# Reshaping a nanobody against a barstar domain protein

The target is a barstar (barnase inhibitor) domain-containing protein.

Target sequence: MENDPVSFDLAVLAMEESADPATARAMFERCAFGRHDEGELDERVAGFYERLRSRFPDRPPHAVDLPWMSTPLAVGIDHVIMNLSFSSRSDAALRAIEELAGEFRLVIWDPQSQEAFLPAV

Starting nanobody, numbered sequentially along the chain: ELQLVESGGGLVQAGGSLTVSCAASGDISLLGPMGWSRQAPGKERELVAEITRSGRANYADTVKGRFTISRDNAKNTLYLQMNSLKPEDTAMYYCAAKRAGRTGPFEHWGQGTQVTVSG

Structure prediction before any mutation:
């Protein structure tokens, strides 16, 4: 049957300095308290989201073979949280996420392994 | 599709050193943990070392202090430096990987490179 969870989270974060794991974790966990920073949507986050959803729509009606297991994506002023299928239908989206995060200089946070990294351009 | 290709295996005398490498190519997007496992003839495959994308390493007790795992994310290459080699280290060494977000066992494997320690 299924081996593990059917989905997993990744986040992109508009961090101001480095891919420090403690800071990335704190940014990610802030949503767990139902509170988000007030302010303007970061332009890098906005650009990432618009480019990503143009290839992988996150609003109904859409096909069930898209990668998202939770829609729409959770977009805050400094982050996007993406819930993805474990299946191979996420493969193209994973390529896009890494590519766009590098392009927009956004840090990828992997809450499963507790790692943060900034993809190469 | 992701490809993992090991190289650098060979014959070495006991007490010697050897580095094996693993080049990742193809669909290399969001590679997370990588590692080395080994299998000697007639034995089960065993984890030797693993390393996260950020560089946190973990080792089997049988190799601690002698082996060093490292990776170069810019080159998508994984390394295992093996020092103070013993005949018991003789095995086929396999590169393994899984993508970020995954838990559980490694999902992708290479074909292996043979390391033979004589003496």
């Amino acid at each position: 049957m299924e081996n593990d969870p059917v989905s997993f989270d990744l986040a992109v974060l508009a961090m101001e300095e480095s891919a420090d794991p403690a800071t990335a974790r704190a940014m990610f966990e802030r949503c767990a308290f139902g509170r988000h920073d007030e302010g303007e949507l970061d332009e890098r986050v906005a650009g990432f989201y618009e480019r990503l959803r143009s290839r992988f729509p996150d609003r109904p009606p859409h096909a069930v073979d898209l990668p998202w297991m939770s829609t729409p994506l959770a977009v805050g002023i400094d982050h996007v949280i993406m819930n993805l299928s474990f299946s191979s239908r996420s493969d193209a989206a994973l390529r896009a996420i890494e590519e766009l995060a590098g392009e927009f200089r956004l840090v990828i946070w992997d809450p499963q392994s507790q790692e943060a990294f900034l993809p190469a351009v | 599709e992701l490809q993992l290709v090991e190289s650098g295996g060979g014959l070495v005398q006991a007490g010697g050193s050897l580095t094996v490498s693993c080049a990742a190519s193809g669909d290399i997007s969001l590679l997370g943990p990588m590692g080395w496992s080994r299998q000697a003839p007639g034995k089960e495959r065993e984890l030797v070392a693993e390393i996260t994308r950020s560089g946190r390493a973990n080792y089997a007790d049988t190799v601690k202090g002698r082996f060093t795992i490292s990776r170069d994310n810019a080159k998508n290459t994984l390394y295992l430096q093996m020092n103070s080699l013993k005949p018991e280290d003789t095995a086929m060494y396999y590169c393994a990987a899984k993508r970020a977000g995954r838990t559980g066992p490694f999902e992708h494997w290479g074909q292996g490179t043979q390391v033979t320690v004589s003496g």

All structures and binding outcomes here are a computer model's predictions about the interface, not measurements.

## 1. Arg53Tyr

In the nanobody's CDR2 loop, Arg53 forms a salt bridge with target Glu98, makes a backbone hydrogen bond to Glu115 and rests against Phe117. With tyrosine here, the predicted effect is positive, and the mutant becomes the template for further replacements.

Tyr53 lies against Glu115 and Phe117. Elsewhere, binder Ser29 gains a hydrogen bond to Glu98, Ala100 meets Asp110 and Phe117, and Asp27 no longer sits near the like-charged target Asp91. Together, these changes may outweigh the lost salt bridge.

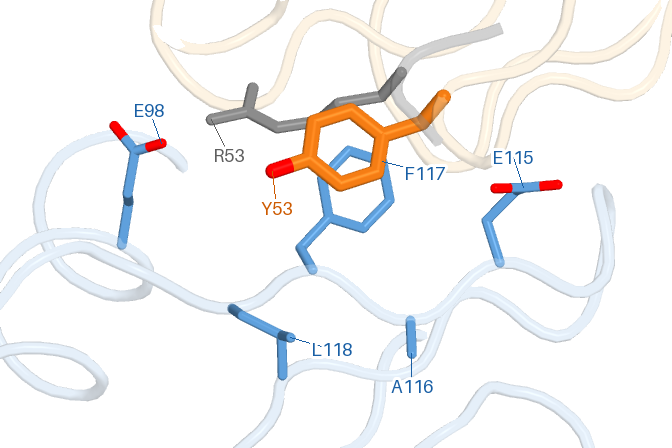
Arg53Tyr near target Glu98, Glu115 and Phe117, with the old side chain gray, the new one orange and target residues blue. Dashes in these pictures mark polar contacts in a single prediction; the description keeps to bonds found in a majority of the models.

## 2. Arg102Leu

Arg102, in CDR3, leans on target Phe86 and hydrogen-bonds to its backbone. The leucine mutant is far less likely to bind, by the model.

No reliable binding pose emerges. Leucine's side chain cannot donate a hydrogen bond, so a greasy contact alone may be insufficient here.

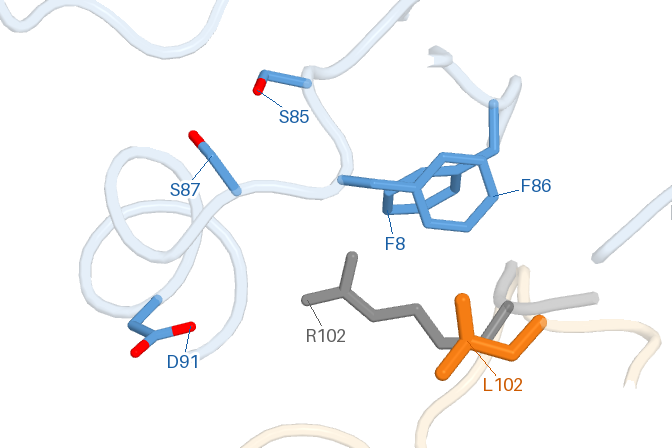
Arg102Leu beside target Phe8, Phe86 and Asp91.

## 3. Ala100Pro

Proline replaces CDR3's Ala100, which touches target Asp110 and Phe117. The predicted effect is negative.

The model cannot place this mutant with confidence. Proline restricts the backbone and removes its amide hydrogen, which could distort the loop.

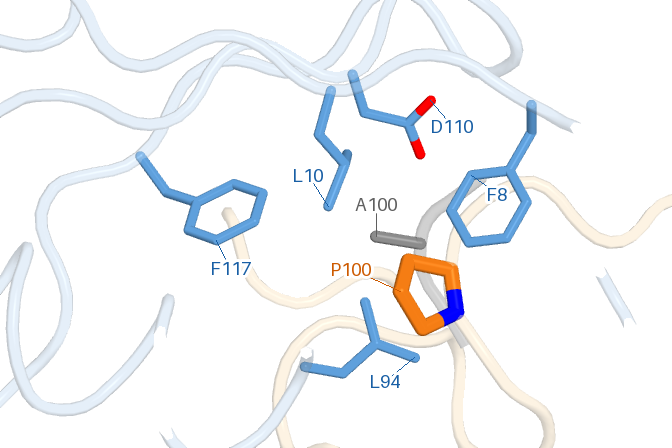
Ala100Pro with target Leu10, Asp110 and Phe117.

## 4. Gly32Leu

Gly32, in CDR1, only grazes target Phe117. Leucine in its place makes binding less likely, by the model.

Leu32 reaches both Asp110 and Phe117, but binder Ala100 loses its contact with Phe117. The added bulk may simply displace a useful neighbor.

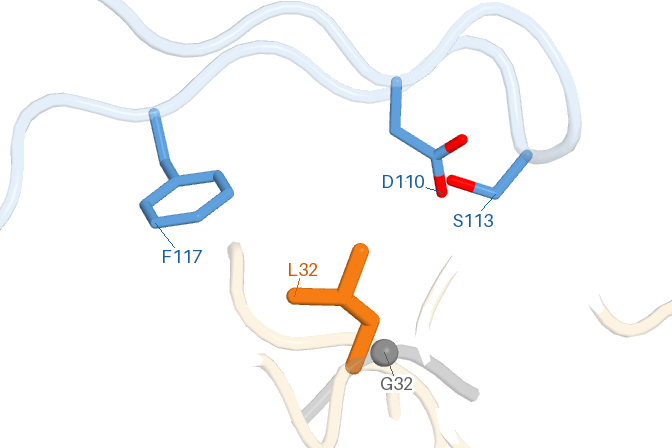
Gly32Leu near target Asp110, Ser113 and Phe117.

## 5. Leu30Phe

CDR1's Leu30 nestles among target Leu94, Glu98, Ile108 and Phe117, with a backbone hydrogen bond to Glu98. Phenylalanine has a strongly negative predicted effect.

There is no dependable pose to inspect, but this largely hydrophobic pocket may be the wrong size or shape for a rigid ring.

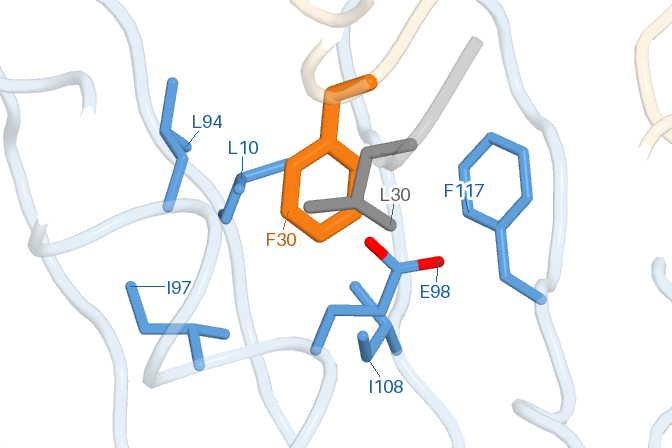
Leu30Phe among target Leu94, Glu98, Ile108 and Phe117.

## 6. Ile28Val and Arg99Lys

Ile28 in CDR1 has no consistent target contact, while Arg99 in CDR3 just brushes target Leu94. With both replaced, the model finds binding more likely, and this mutant becomes the template.

Neither new residue holds a steady contact, and binder Ser29 loses its hydrogen bond to Glu98. The contacts do not explain the gain, and neither replacement can be credited alone.

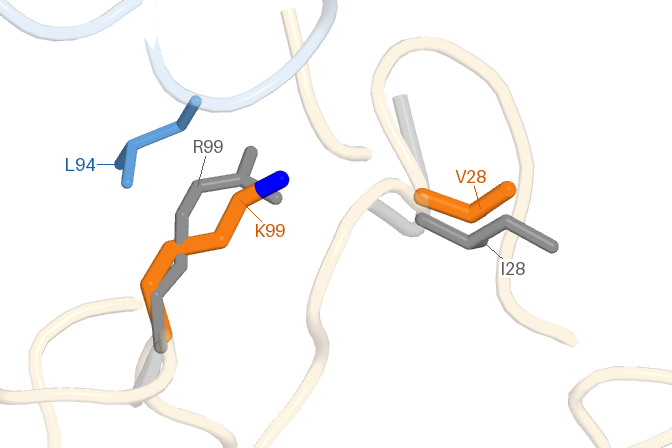
Ile28Val and Arg99Lys, shown with target Leu94.

## 7. Leu30Thr and Gly101Asp

This mutant changes both Leu30, in the target's hydrophobic pocket, and CDR3's Gly101, whose backbone hydrogen-bonds to target Asp110. The predicted effect is sharply negative.

The pose is uncertain. Threonine may underfill the pocket, and aspartate may be repelled by Asp110; either could account for the loss.

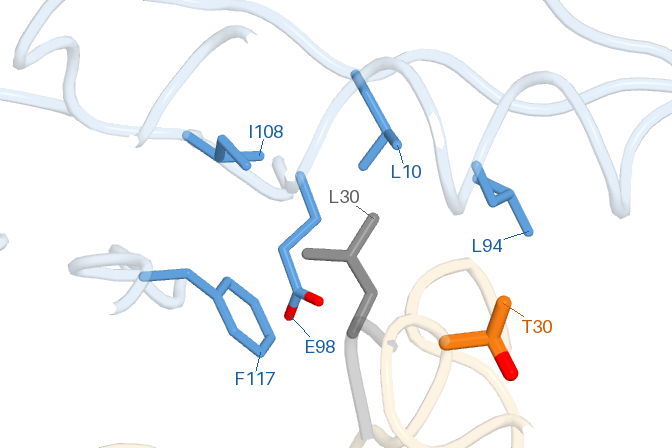
Leu30Thr, laid onto the template's pose, with target Leu94, Ile108 and Phe117.

## 8. Ser29Pro

Ser29, in CDR1, lies against Arg95 and Glu98 on a target helix. By the model, the proline mutant is much more likely to bind, and it takes over as the template.

Pro29 sits against Asp91 and Leu94 instead. Binder Tyr53 gains a hydrogen bond to Glu98 and a contact with Pro119, and Lys99 forms a salt bridge with Asp91. Hydrogen bonds from binder Leu30 to Glu98 and from Arg56 to Ser113 disappear. Proline probably stiffens CDR1 in a shape that lets the other loops settle better too.

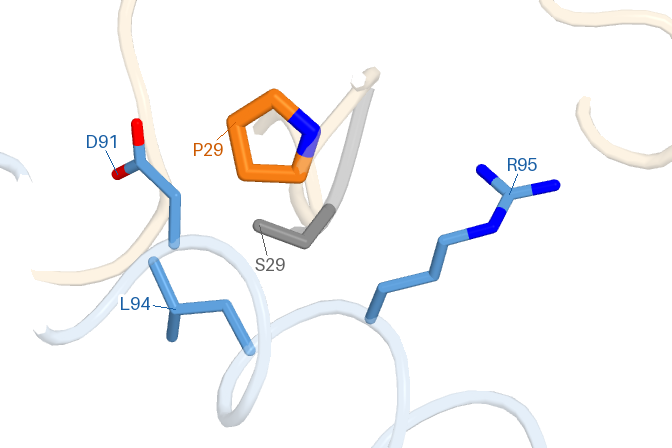
Ser29Pro near target Asp91, Leu94 and Arg95, with the old binder laid onto the new pose.

## 9. Ala100Lys and Gly101Arg

Binder Ala100 touches target Phe117, and Gly101 bonds through its backbone to Asp110. Making them lysine and arginine has a large negative predicted effect.

No convincing complex results. Although positive charges might complement Asp110, these long side chains plausibly crowd a stretch of loop that runs close to the target.

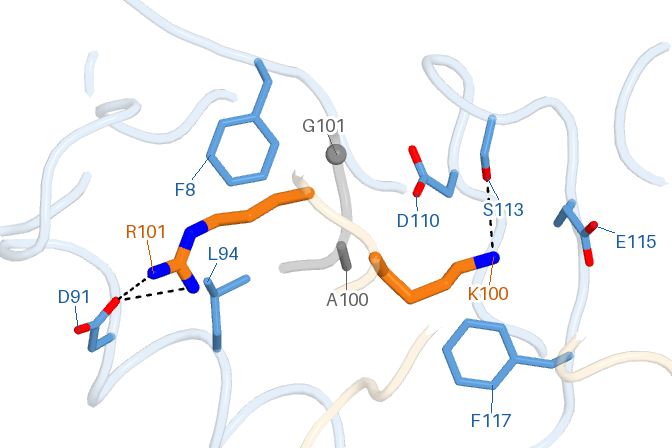
Ala100Lys and Gly101Arg with target Asp91, Asp110, Glu115 and Phe117.

## 10. Leu30Gln and Tyr53Phe

Binder Leu30 occupies its pocket, while Tyr53 contacts target Glu98, Phe117 and Pro119 and hydrogen-bonds to Glu98. Modelled binding becomes far less likely when both are replaced.

The model settles on no clear pose. Glutamine brings a polar amide to a hydrophobic site, and phenylalanine lacks tyrosine's hydroxyl. Both could hurt, but their effects cannot be separated.

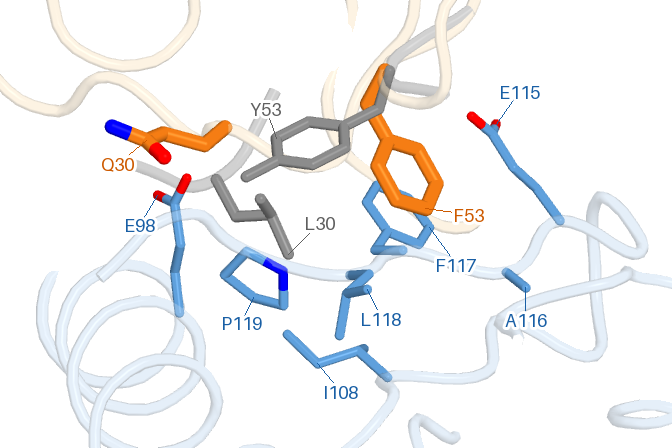
Leu30Gln and Tyr53Phe, laid onto the template's pose, with target Glu98, Ile108, Phe117 and Pro119.

## 11. Pro29His

Histidine replaces binder Pro29, which rests on target Asp91 and Leu94. The predicted effect is strongly negative.

His29 contacts Arg95 and Glu98, as serine did, and hydrogen-bonds to Glu98. The earlier hydrogen bonds of binder Leu30 and Arg56 return, while the contacts that Tyr53 and Lys99 gained with proline vanish. This reversal suggests that proline organizes the wider interface.

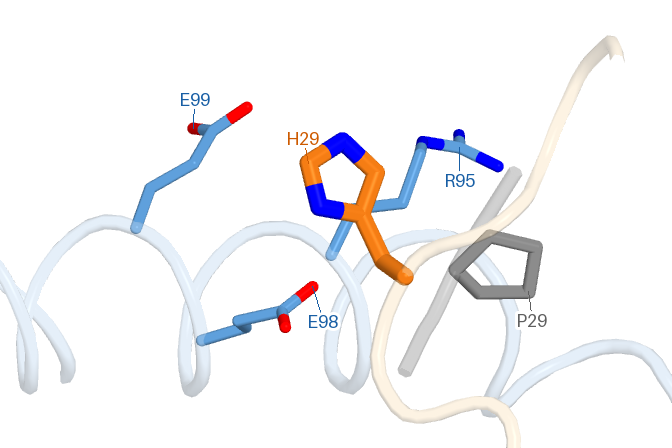
Pro29His near target Arg95, Glu98 and Glu99, with the old binder laid onto the new pose.

## 12. Asp27Leu and Ser54Ile

In the template, CDR1's Asp27 has no stable target contact, and CDR2's Ser54 makes a backbone hydrogen bond to target Glu115. This pair has a positive predicted effect, and both replacements join the template.

Leu27 meets target Asp91 and Ala92, while Ile54 trades the hydrogen bond for contacts with Pro21 and Phe117. Binder Ala100 also reaches Leu10, and Thr103 reaches Ser113. Burying more nonpolar surface probably helps, though either replacement could be responsible.

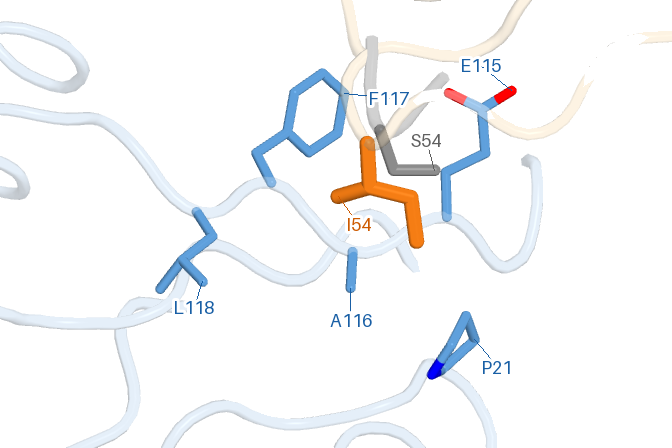
Ser54Ile beside target Pro21, Glu115 and Phe117.

## 13. Ala100Ile

Binder Ala100 now sits against target Leu10 and Phe117. Enlarging it to isoleucine leaves the nanobody much less likely to bind, by the model.

Ile100 keeps those contacts and adds Asp110. Binder Tyr53 gains a hydrogen bond to the backbone of target Ala120, and Arg56 a salt bridge with Glu115. However, packing is lost between binder Leu30 and Ile108, Tyr53 and Glu98, and Thr103 and Ser113. The branched side chain may wedge the surfaces out of register.

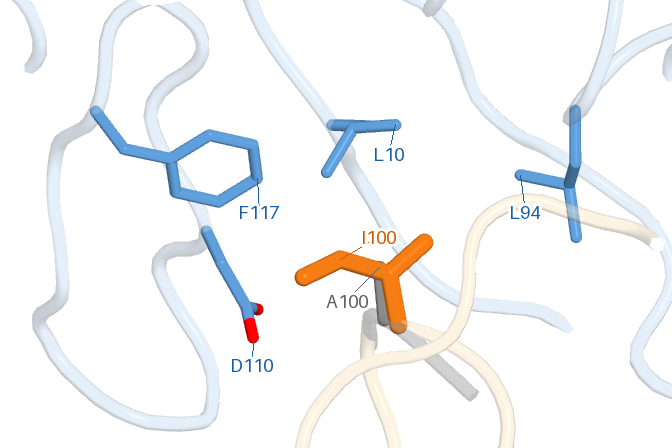
Ala100Ile among target Leu10, Leu94, Asp110 and Phe117.

## 14. Gly101Ala

Alanine adds a methyl group to binder Gly101, the backbone partner of target Asp110. The predicted effect is large and negative.

No trustworthy pose remains. Along with the earlier aspartate and arginine mutants, this suggests that the site has no room for a side chain or needs backbone angles that favor glycine.

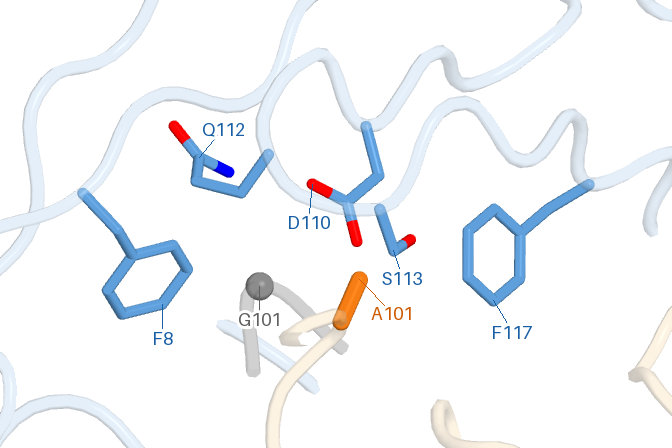
Gly101Ala, laid onto the template's pose, with target Phe8, Asp110 and Gln112.

## 15. Thr103Asn

Thr103, in CDR3, touches Gln112 and Ser113 in a target loop. The model rates the asparagine mutant far less likely to bind.

Its placement is unresolved, so contacts offer little explanation. Threonine's compact, branched shape may support the fit or the conformation of CDR3.

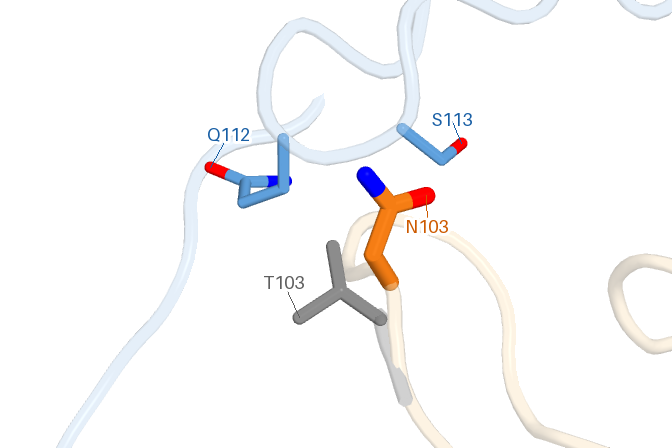
Thr103Asn, laid onto the template's pose, with target Gln112 and Ser113.

## 16. Tyr53Asp

Binder Tyr53 spans target Glu98, Phe117 and Pro119, hydrogen-bonding to Glu98. For aspartate, the predicted effect is strongly negative.

The model finds no firm arrangement. Aspartate removes the aromatic surface and would put a negative charge near Glu98 and Glu115, both likely penalties.

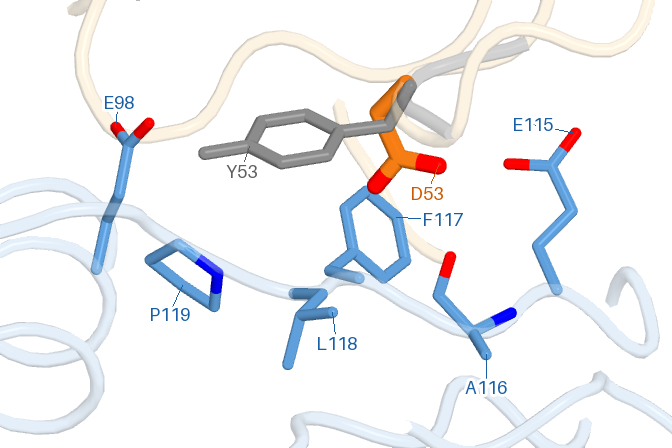
Tyr53Asp, laid onto the template's pose, with target Glu98, Glu115, Phe117 and Pro119.

## What this target wants from a binder

The best design is mutant 12, which carries Asp27Leu, Ile28Val, Ser29Pro, Arg53Tyr, Ser54Ile and Arg99Lys. By the model, it is far more likely to bind than the starting nanobody, and its interface is predicted with confidence.

Final sequence: ELQLVESGGGLVQAGGSLTVSCAASGLVPLLGPMGWSRQAPGKERELVAEITYIGRANYADTVKGRFTISRDNAKNTLYLQMNSLKPEDTAMYYCAAKKAGRTGPFEHWGQGTQVTVSG

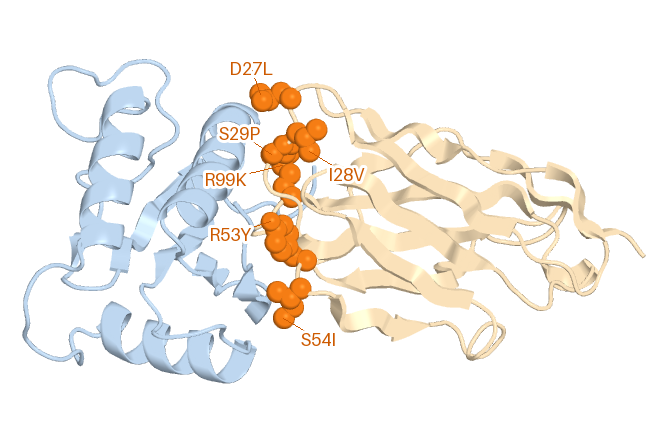
The final complex, with the target pale blue, the binder pale orange and side chains that differ from the start as orange spheres.

In CDR1, the predictions favor proline at 29 against the target helix and leucine at 30 in the pocket formed by Leu94, Ile108 and Phe117. In CDR2, they favor tyrosine at 53, which combines contact with target Phe117 and Pro119 with a hydrogen bond to Glu98. Hydrophobic residues at binder positions 27 and 54 are favored as a pair, and Lys99, also never tested alone, offers a charge partner for target Asp91.

In CDR3, the predictions favor keeping a small alanine at 100, glycine at 101 beside target Asp110, arginine at 102 to bond with the backbone of Phe86, and threonine at 103. They argue against added bulk at binder positions 32, 100 and 101, an aromatic ring at 30 and an acid at 53. Polar residues at 30 also look unfavorable, though that evidence comes only from paired replacements.